Substitutions in a minibinder against RNA-binding protein 34

The target is RNA-binding protein 34 from Trichinella: MEGTMTERKDDRDDSSEDERTIFNLKQLFGKIGKIECIRLRSCIPVNPKLPQRLVIIKKAESTHVNAYIRFVSKESVDKALELNGTQMQEHHLFVDRCIKRRQYDKKRAVFLGNLAFDIGEEEIYAHFTDCGEIDRIRVVRDRHNYIGKGFGFVVFKARIIFSWFSIEAERQFIEKSKN

The starting minibinder is: GRFDYAFASSDNPKDDIIYGFLLELTKNGVKLISQIRIYPGKPLYKKMDKIFKDFEKEALLLLQ

Predicted complex (target, then binder):
Amino acid sequence: MEGTMTERKDDRDDSSEDERTIFNLKQLFGKIGKIECIRLRSCIPVNPKLPQRLVIIKKAESTHVNAYIRFVSKESVDKALELNGTQMQEHHLFVDRCIKRRQYDKKRAVFLGNLAFDIGEEEIYAHFTDCGEIDRIRVVRDRHNYIGKGFGFVVFKARIIFSWFSIEAERQFIEKSKN
Amino acid sequence: GRFDYAFASSDNPKDDIIYGFLLELTKNGVKLISQIRIYPGKPLYKKMDKIFKDFEKEALLLLQ
């Protein structure tokens, strides 16, 4: 720990599960490049050169665990991003650069409302997988109790999501299935 | 069945329409119940456009 982060060390609640998670992450991401540091739930301290070497990883269905990996080389980050959407222990991983501000193309994003407060990313993934290739899913949750706030986002890899925006075809299907 | 709603920007580069969808979630997909079009200049459009622009910031705040 470089020592200046405000994040609390809270990984002692289930140390055997955390150790297994860290082991699996090391096995998967260690093949990409040499890992300098890995942490769960807390961000790794940053200096100007270190943000370029840092990724954040969120496993679907994990309500309180993010992983932060700092690689020795910044080139390893580009390779690590290619693991976005792969599965670890049957849960999708969402891998991204750890930066403060990101501009998403809103034409690739779908806002979801009225979600059950306990819904998980895997359930949403299953519902939307036929609409296009998914880049990531985010269920917005309270940072203290990790209960969902009732909304979230699905981001697709491509802008074109017309396959489920076809009003005529889907509307006719809906009307006929009511009868 | 439970109902959900979704909003998405048009994929047409020549318009900025936001679509609103009322959805029924099925076992392996979604079923469209109804749809509306939300045009630029309407109050709901500004609200939805801001939500799309802010969602990554919201996610980053939740990491704290």

All structures and binding effects here are computed predictions, and experiments might show something different.

Binder R2, in a loop, forms a salt bridge with target E123. Is it true that R2T changes predicted binding very little compared with the starting design?

No, predicted binding deteriorates, and the start remains the current lead. The variant cannot be placed reliably on the target. Threonine is short and uncharged, so the loss of the salt bridge is a likely cause.

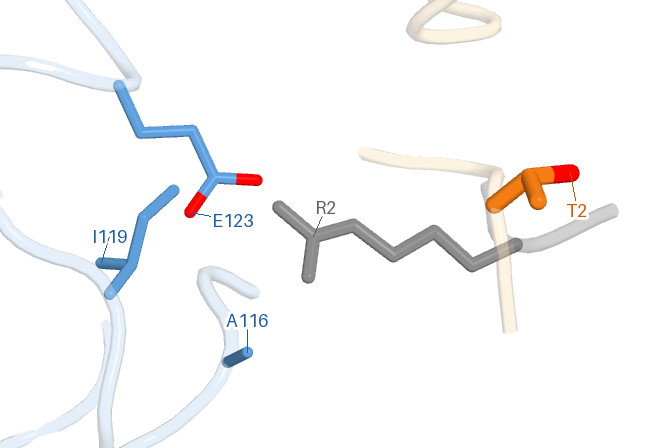
Binder R2T, with the old side chain in gray, the new one in orange, and target A116, I119 and E123 in blue. Each close-up shows one of several predicted models, with close polar atoms joined by dashes; some don't hold up in repeat predictions, and the text doesn't count them.

On the binder's helix, D49 pairs with target K106. Which way does predicted binding move with D49L?

It moves down, so D49 stays. No dependable arrangement of the complex emerges, plausibly because leucine offers the lysine no opposite charge.

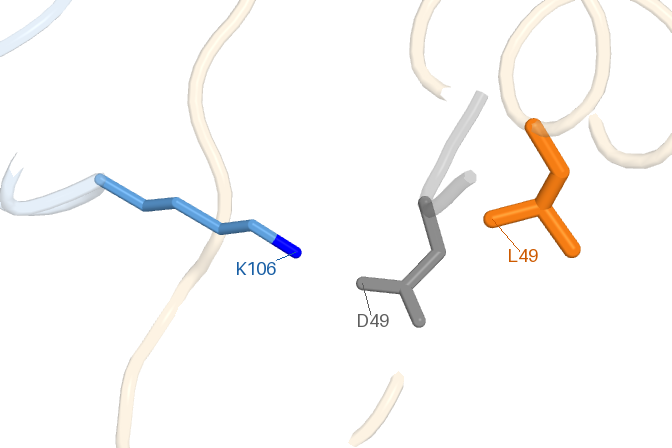
Binder D49L beside target K106.

Near the end of the helix, binder L63 only grazes target Y68. Does L63N leave the target more firmly bound in the model?

Yes, it does, and this design becomes the current lead. N63 lightly brushes target I56 and I99, which hardly explains the gain. A polar amide may suit this loosely packed position better than a hydrophobic side chain.

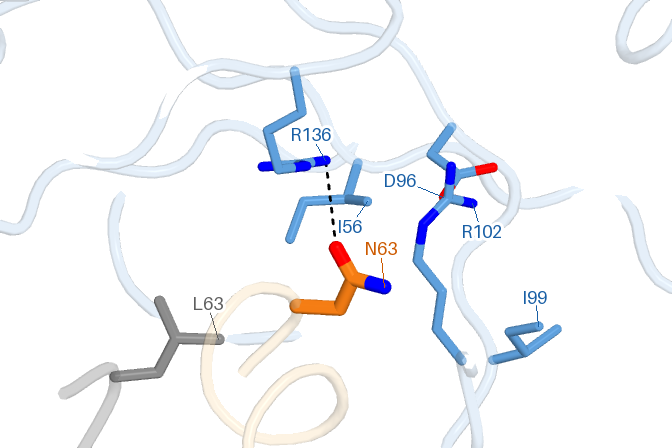
Binder L63N near target I56, D96, I99, R102 and R136, with the old binder overlaid on the new pose.

Binder Y19, in the second strand, rests against target F162, while F55 in the helix lies against target Y104, R138, F153 and V155. Is Y19M+F55Q expected to improve binding or spoil it?

It seems to do neither, and the current lead stands. M19 has no lasting contact, but Q55 hydrogen-bonds to target Y104 and R138 and still meets Y104 and F153. The new polar bonds may offset the lost aromatic packing.

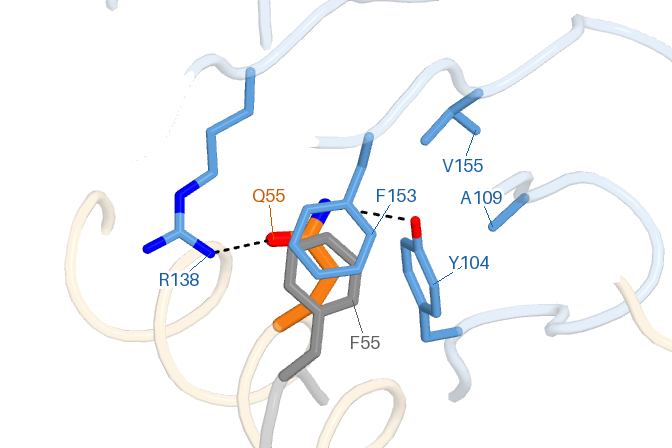
Binder F55Q among target Y104, A109, R138, F153 and V155.

In the current lead, binder R2 forms salt bridges with target D118 and E123, touches I119 and bonds backbone to backbone with A116. Binder T26, in the second strand, has a backbone hydrogen bond to target H127. Does R2Q+T26I leave predicted binding nearly unchanged?

No, predicted binding deteriorates sharply, and both substitutions are dropped. The model finds no trustworthy placement for this design. Losing the positive charge probably contributes, as with R2T, though the share of T26I is unknown.

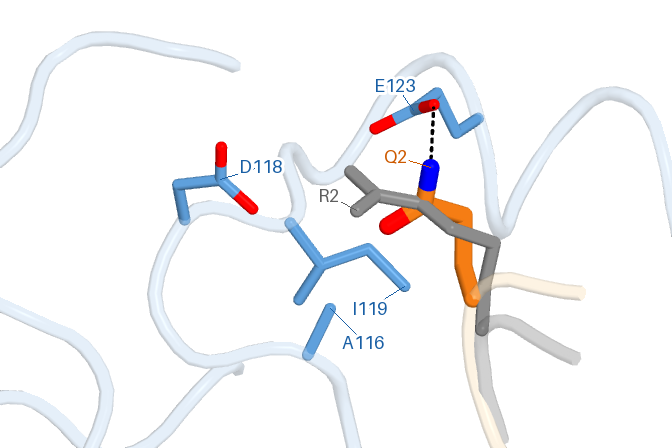
Binder R2Q with target A116, D118, I119 and E123.

Binder L62, late in the helix, makes glancing contact with target I56 and R138. In which direction does L62I take computed binding?

It stays about flat, and L62 is retained. I62 holds no steady contact, suggesting that the branching of this peripheral side chain matters little.

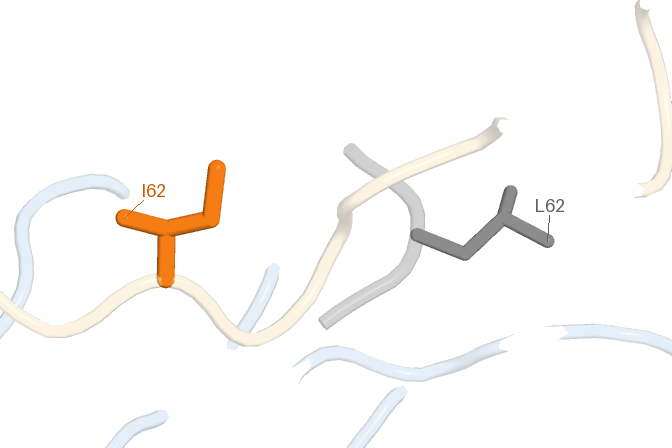
Binder L62I, with the old binder overlaid on the new pose and no target residue near enough to draw.

In the binder's first strand, S9 sits against target K107. Is S9Y predicted to hold the target more firmly than the current lead does?

Yes, and S9Y joins L63N in the current lead. Y9 lies against both target K106 and K107, although binder S10 loses its backbone hydrogen bond to K107. An aromatic ring can cover the hydrocarbon stems of lysines, which may outweigh that loss.

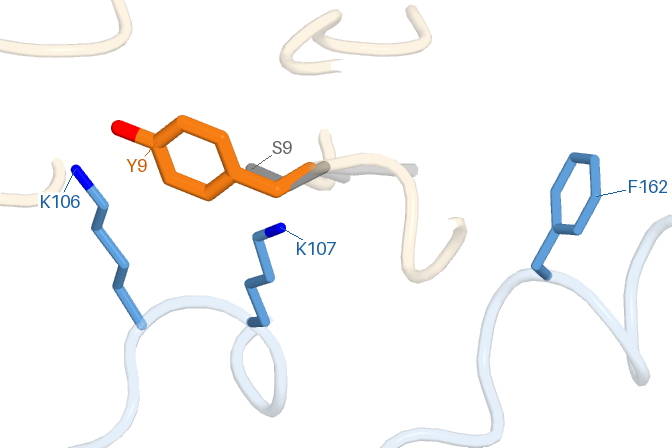
Binder S9Y with target K106, K107 and F162.

Binder D4, in the first strand, hydrogen-bonds to target N114, and L32, in the third, leans on target F165 and A169. Does D4G+L32I tend to help or harm predicted binding?

Apparently neither, so the pair is left behind. G4 only skims target G113 and N114, while I32 keeps the leucine's partners and adds target E168. Binder R2 loses several contacts, but binder F3 gains a backbone hydrogen bond to target N114 and binder L23 reaches target F128, so the changes may cancel.

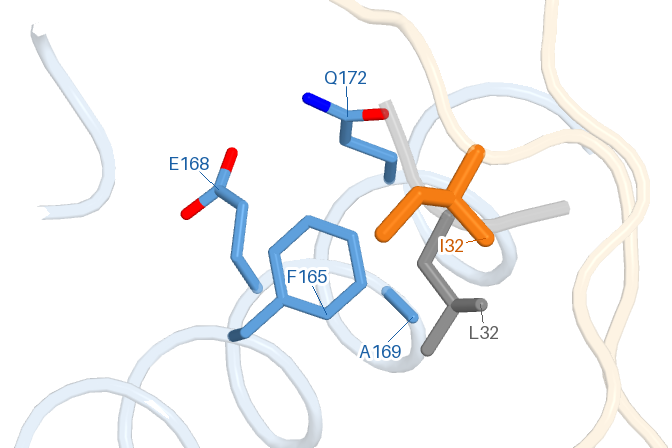
Binder L32I with target F165, E168, A169 and Q172.

Binder Q35, in the third strand, has no consistent contact with the target. Is it true that Q35A makes little difference to modelled binding?

It is, and the current lead is unchanged. A35 nestles against target A169 and F173, while binder Y19 trades target F162 for A169, E170 and F173. Binder D11 also leaves F162. This looks like an exchange of similarly useful contacts.

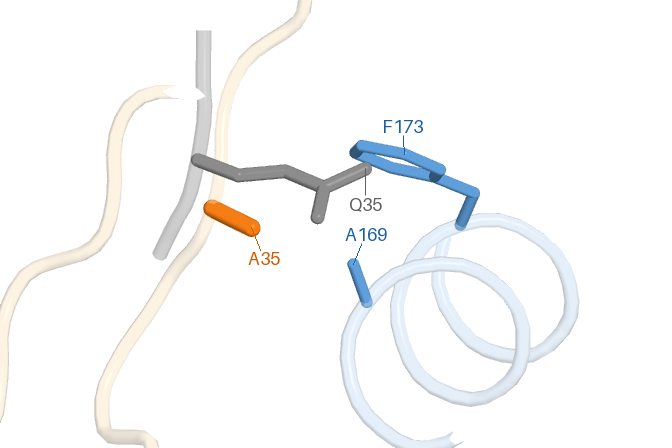
Binder Q35A beside target A169 and F173.

In the current lead, binder loop residue D11 touches target F162, and binder N63 hydrogen-bonds to target D96. Where does predicted binding go with D11L+N63Y?

It goes down, and neither substitution is kept. L11 meets target K106 and K107, and Y63 meets target I56 and hydrogen-bonds to R102. The binder shifts, and its F3 comes away from target L112 and I119. That displacement may cost more than the new contacts return, but neither substitution can be singled out.

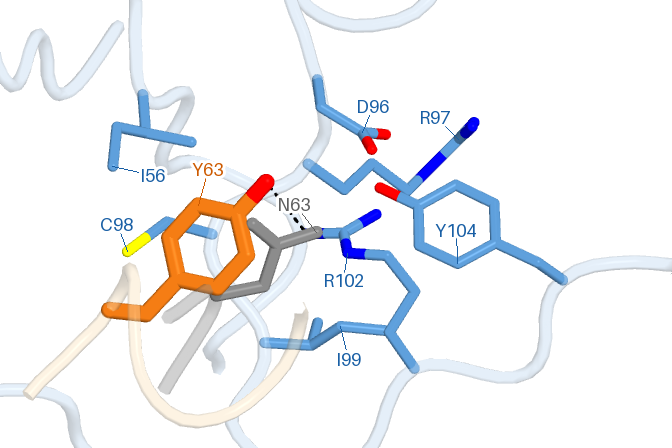
Binder N63Y amid target residues including I56, D96, R102 and Y104.

With Y9 now in place, binder L62 lightly touches target I56, K58 and R138. Does L62I give a firmer predicted hold in this setting?

No, the predicted hold is about as firm as before, and L62 stays. I62 grazes target I56 and V65, and binder V30 loses contact with target W164. Either isomer seems acceptable here.

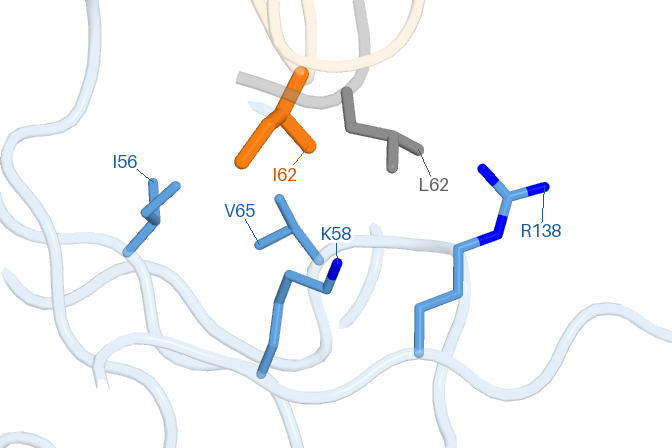
Binder L62I with target I56, K58, V65 and R138.

In the first strand, binder F3 fits among target L112, L115, I119, H127 and F128, while binder A6 just reaches target V110, F111 and L112. Is F3D+A6R close to neutral for predicted binding?

No, predicted binding falls steeply, and the design is set aside. It has no reliable bound structure. A carboxylate is probably costly in that largely hydrophobic patch, and arginine may crowd the neighbouring strand pairing; either or both could be responsible.

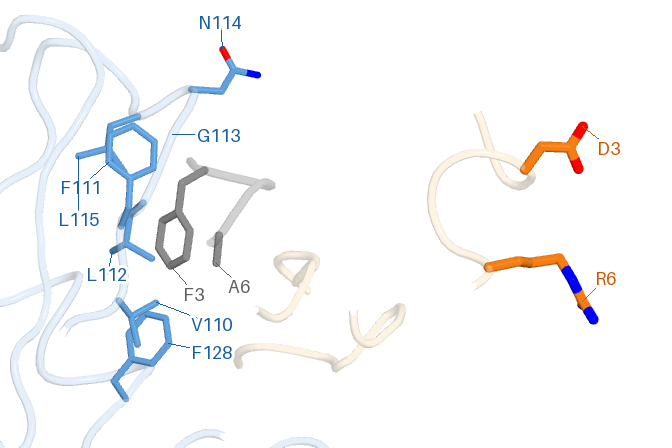
Binder F3D+A6R, overlaid on the earlier design's pose, with target V110 through L115 and F128.

In a binder loop, K27 brushes target H127, and N28 brushes target A126, H127 and D130. Which way does K27T+N28Y move computed binding?

It moves far downward, so the loop stays as it was. T27 has no stable contact and Y28 only grazes target D130, which does little to explain so large a drop. The effect may be indirect, since first-strand hydrogen bonds rearrange, binder R2 loses its hold on target I119 and its backbone bond to A116, and binder F3 leaves target L112.

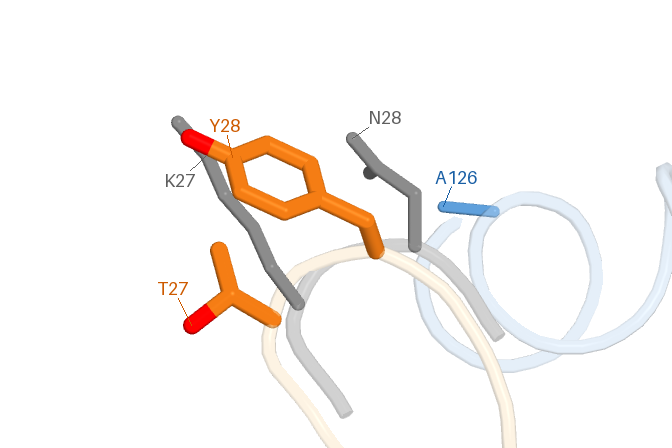
Binder K27T+N28Y near target A126.

Binder F21, in the second strand, presses on target F165, and the terminal Q64 skims target C43 and C98. Is the target expected to be bound more firmly with F21V+Q64F?

No, it is expected to be bound less firmly, and the current lead stands. V21 still touches F165, F64 settles against target I44, K58 and N66, and binder L60 gains target K100. Perhaps extra contacts at the tail cannot repay the loss of the ring at position 21, though the two effects are not separated.

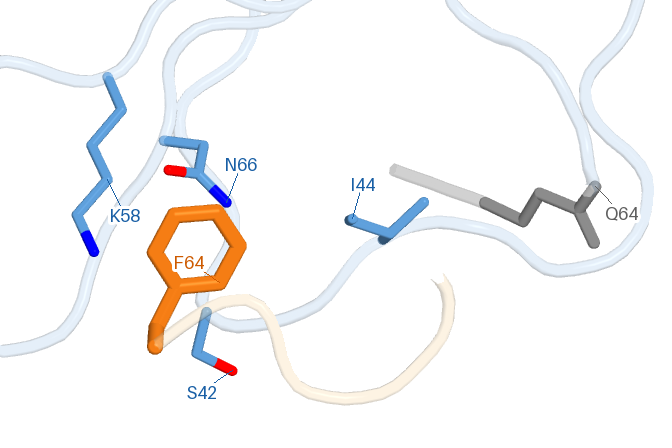
Binder Q64F with target S42, I44, K58 and N66, the old binder overlaid on the new pose.

Binder N63 hydrogen-bonds to target D96 from the end of the helix. Does N63Q improve predicted binding or spoil it?

It seems to do neither, and N63 is kept. Q63 lacks that bond and only brushes target I99. The advantage over leucine may therefore come from having a polar amide here, more than from one particular bond.

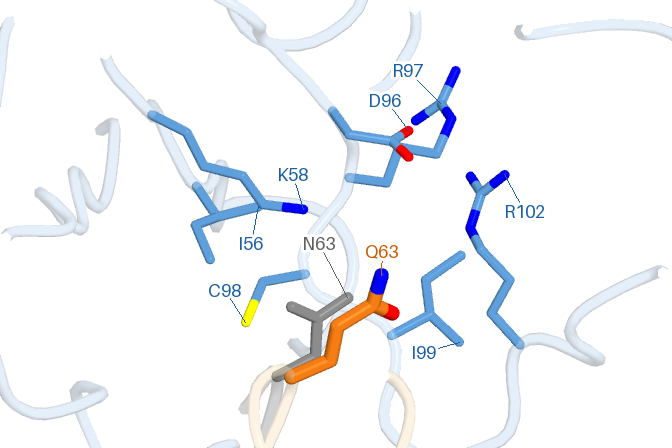
Binder N63Q among target residues including I56, D96, I99 and R102.

Binder D4 touches and hydrogen-bonds to target N114, whereas A59, in the binder's helix, has no regular partner. Is it true that D4I+A59E scarcely alters predicted binding?

No, predicted binding improves, and both substitutions enter the current lead. I4 lies against target L115 and F128, and E59 forms salt bridges with target R136 and R138. As with D4G+L32I, binder F3 and L23 gain contacts while R2 loses some, including its bridge to target D118. Both new side chains appear to match their surroundings, one hydrophobic and one charged, so neither can take the credit alone.

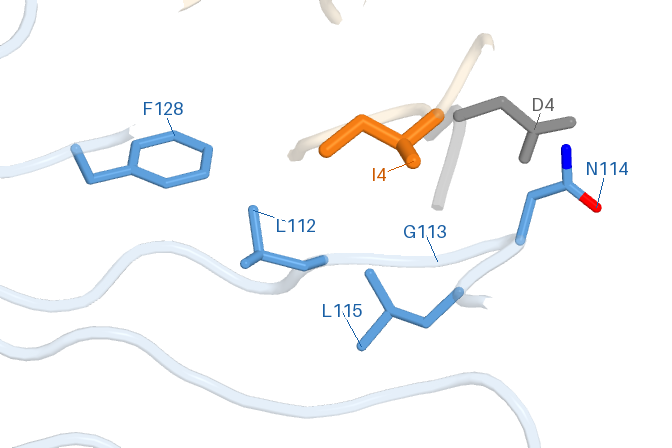
Binder D4I with target L112, G113, N114, L115 and F128.

Binder Y5 runs along target F111, G113 and N114, pairing its backbone with G113, and binder L32 now only grazes target F165, S166, E168 and Q172. In which direction does modelled binding move with Y5F+L32F?

It stays roughly level, and the pair is not adopted. F5 keeps the backbone bond and still meets G113 and N114, while F32 rests on target A169. The tyrosine hydroxyl appears to add little.

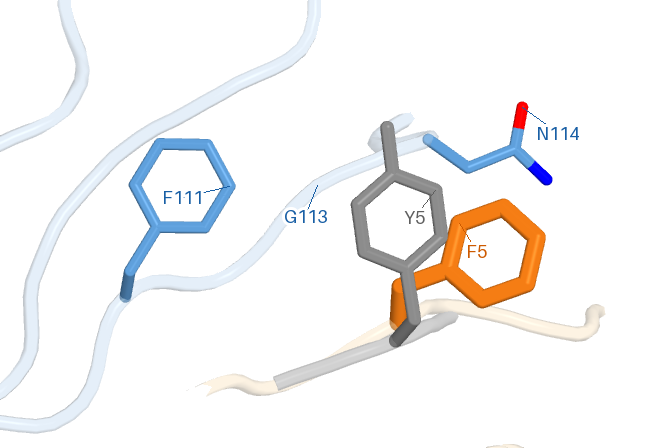
Binder Y5F with target F111, G113 and N114.

Binder Y5 has those same partners, and E56, in the binder's helix, lies against target Y104. Does Y5F+E56Q give firmer predicted binding than the current lead?

No, predicted binding is less firm, and neither substitution is kept. F5 and Q56 retain the old contacts, but binder E59 loses its salt bridge with target R138 while settling against R136. Since Y5F was tolerated alongside L32F, E56Q is the likelier cause, perhaps by removing negative charge near those arginines.

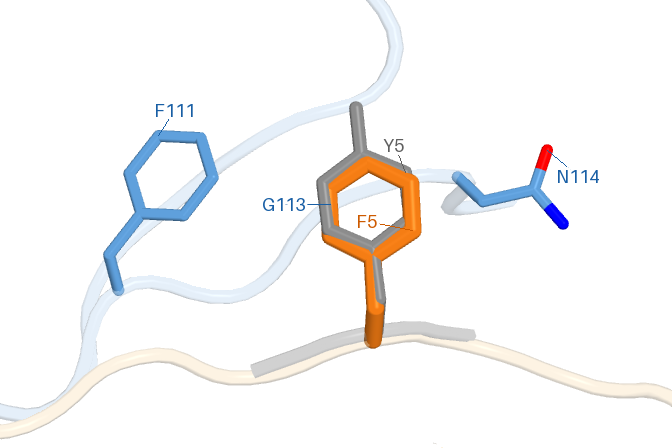
Binder Y5F, from Y5F+E56Q, beside target F111, G113 and N114.

The best design overall carries D4I+S9Y+A59E+L63N. It has a confidently modelled interface and is predicted to bind far better than the start.

Its sequence is: GRFIYAFAYSDNPKDDIIYGFLLELTKNGVKLISQIRIYPGKPLYKKMDKIFKDFEKEELLLNQ

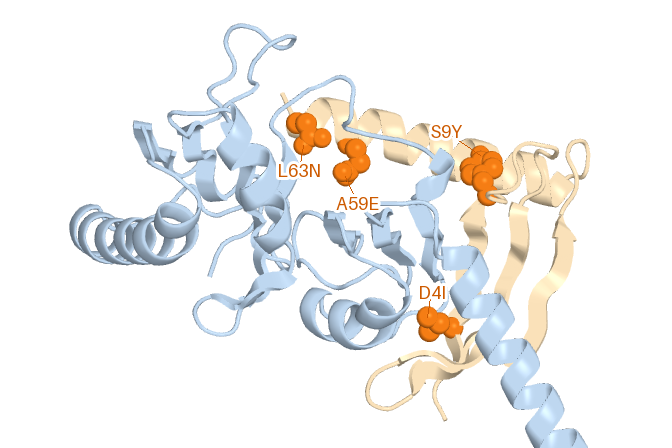
The whole final complex, with the target in pale blue, the binder in pale orange, and side chains that differ from the start as orange spheres.

The predictions favor a binder whose first strand pairs with the target's backbone, through binder Y5 with target G113 and binder F7 with target F111. Around that pairing they favor arginine at binder position 2 for target E123, hydrophobic side chains at 3 and 4 near target L115 and F128, and tyrosine at 9 against target K106 and K107. In the other strands, binder F21, L23, L25 and V30 supply nonpolar surface for target H127, F128 and F165, supported by backbone hydrogen bonds to H127.

On the helix, binder M48, I51, F52 and F55 cover the patch around target F111 and F153, although glutamine at 55 is tolerated alongside Y19M. The predictions favor acidic side chains at binder positions 49, 56 and 59, with E58 and E59 engaging the target's arginines, and a polar amide at 63.

They disfavor removing the charge of binder R2 or D49. From paired substitutions, where blame is less certain, they also disfavor charges at binder positions 3 and 6, K27T+N28Y in the loop, and aromatic additions at the tail combined with a smaller residue at 21 or leucine at 11.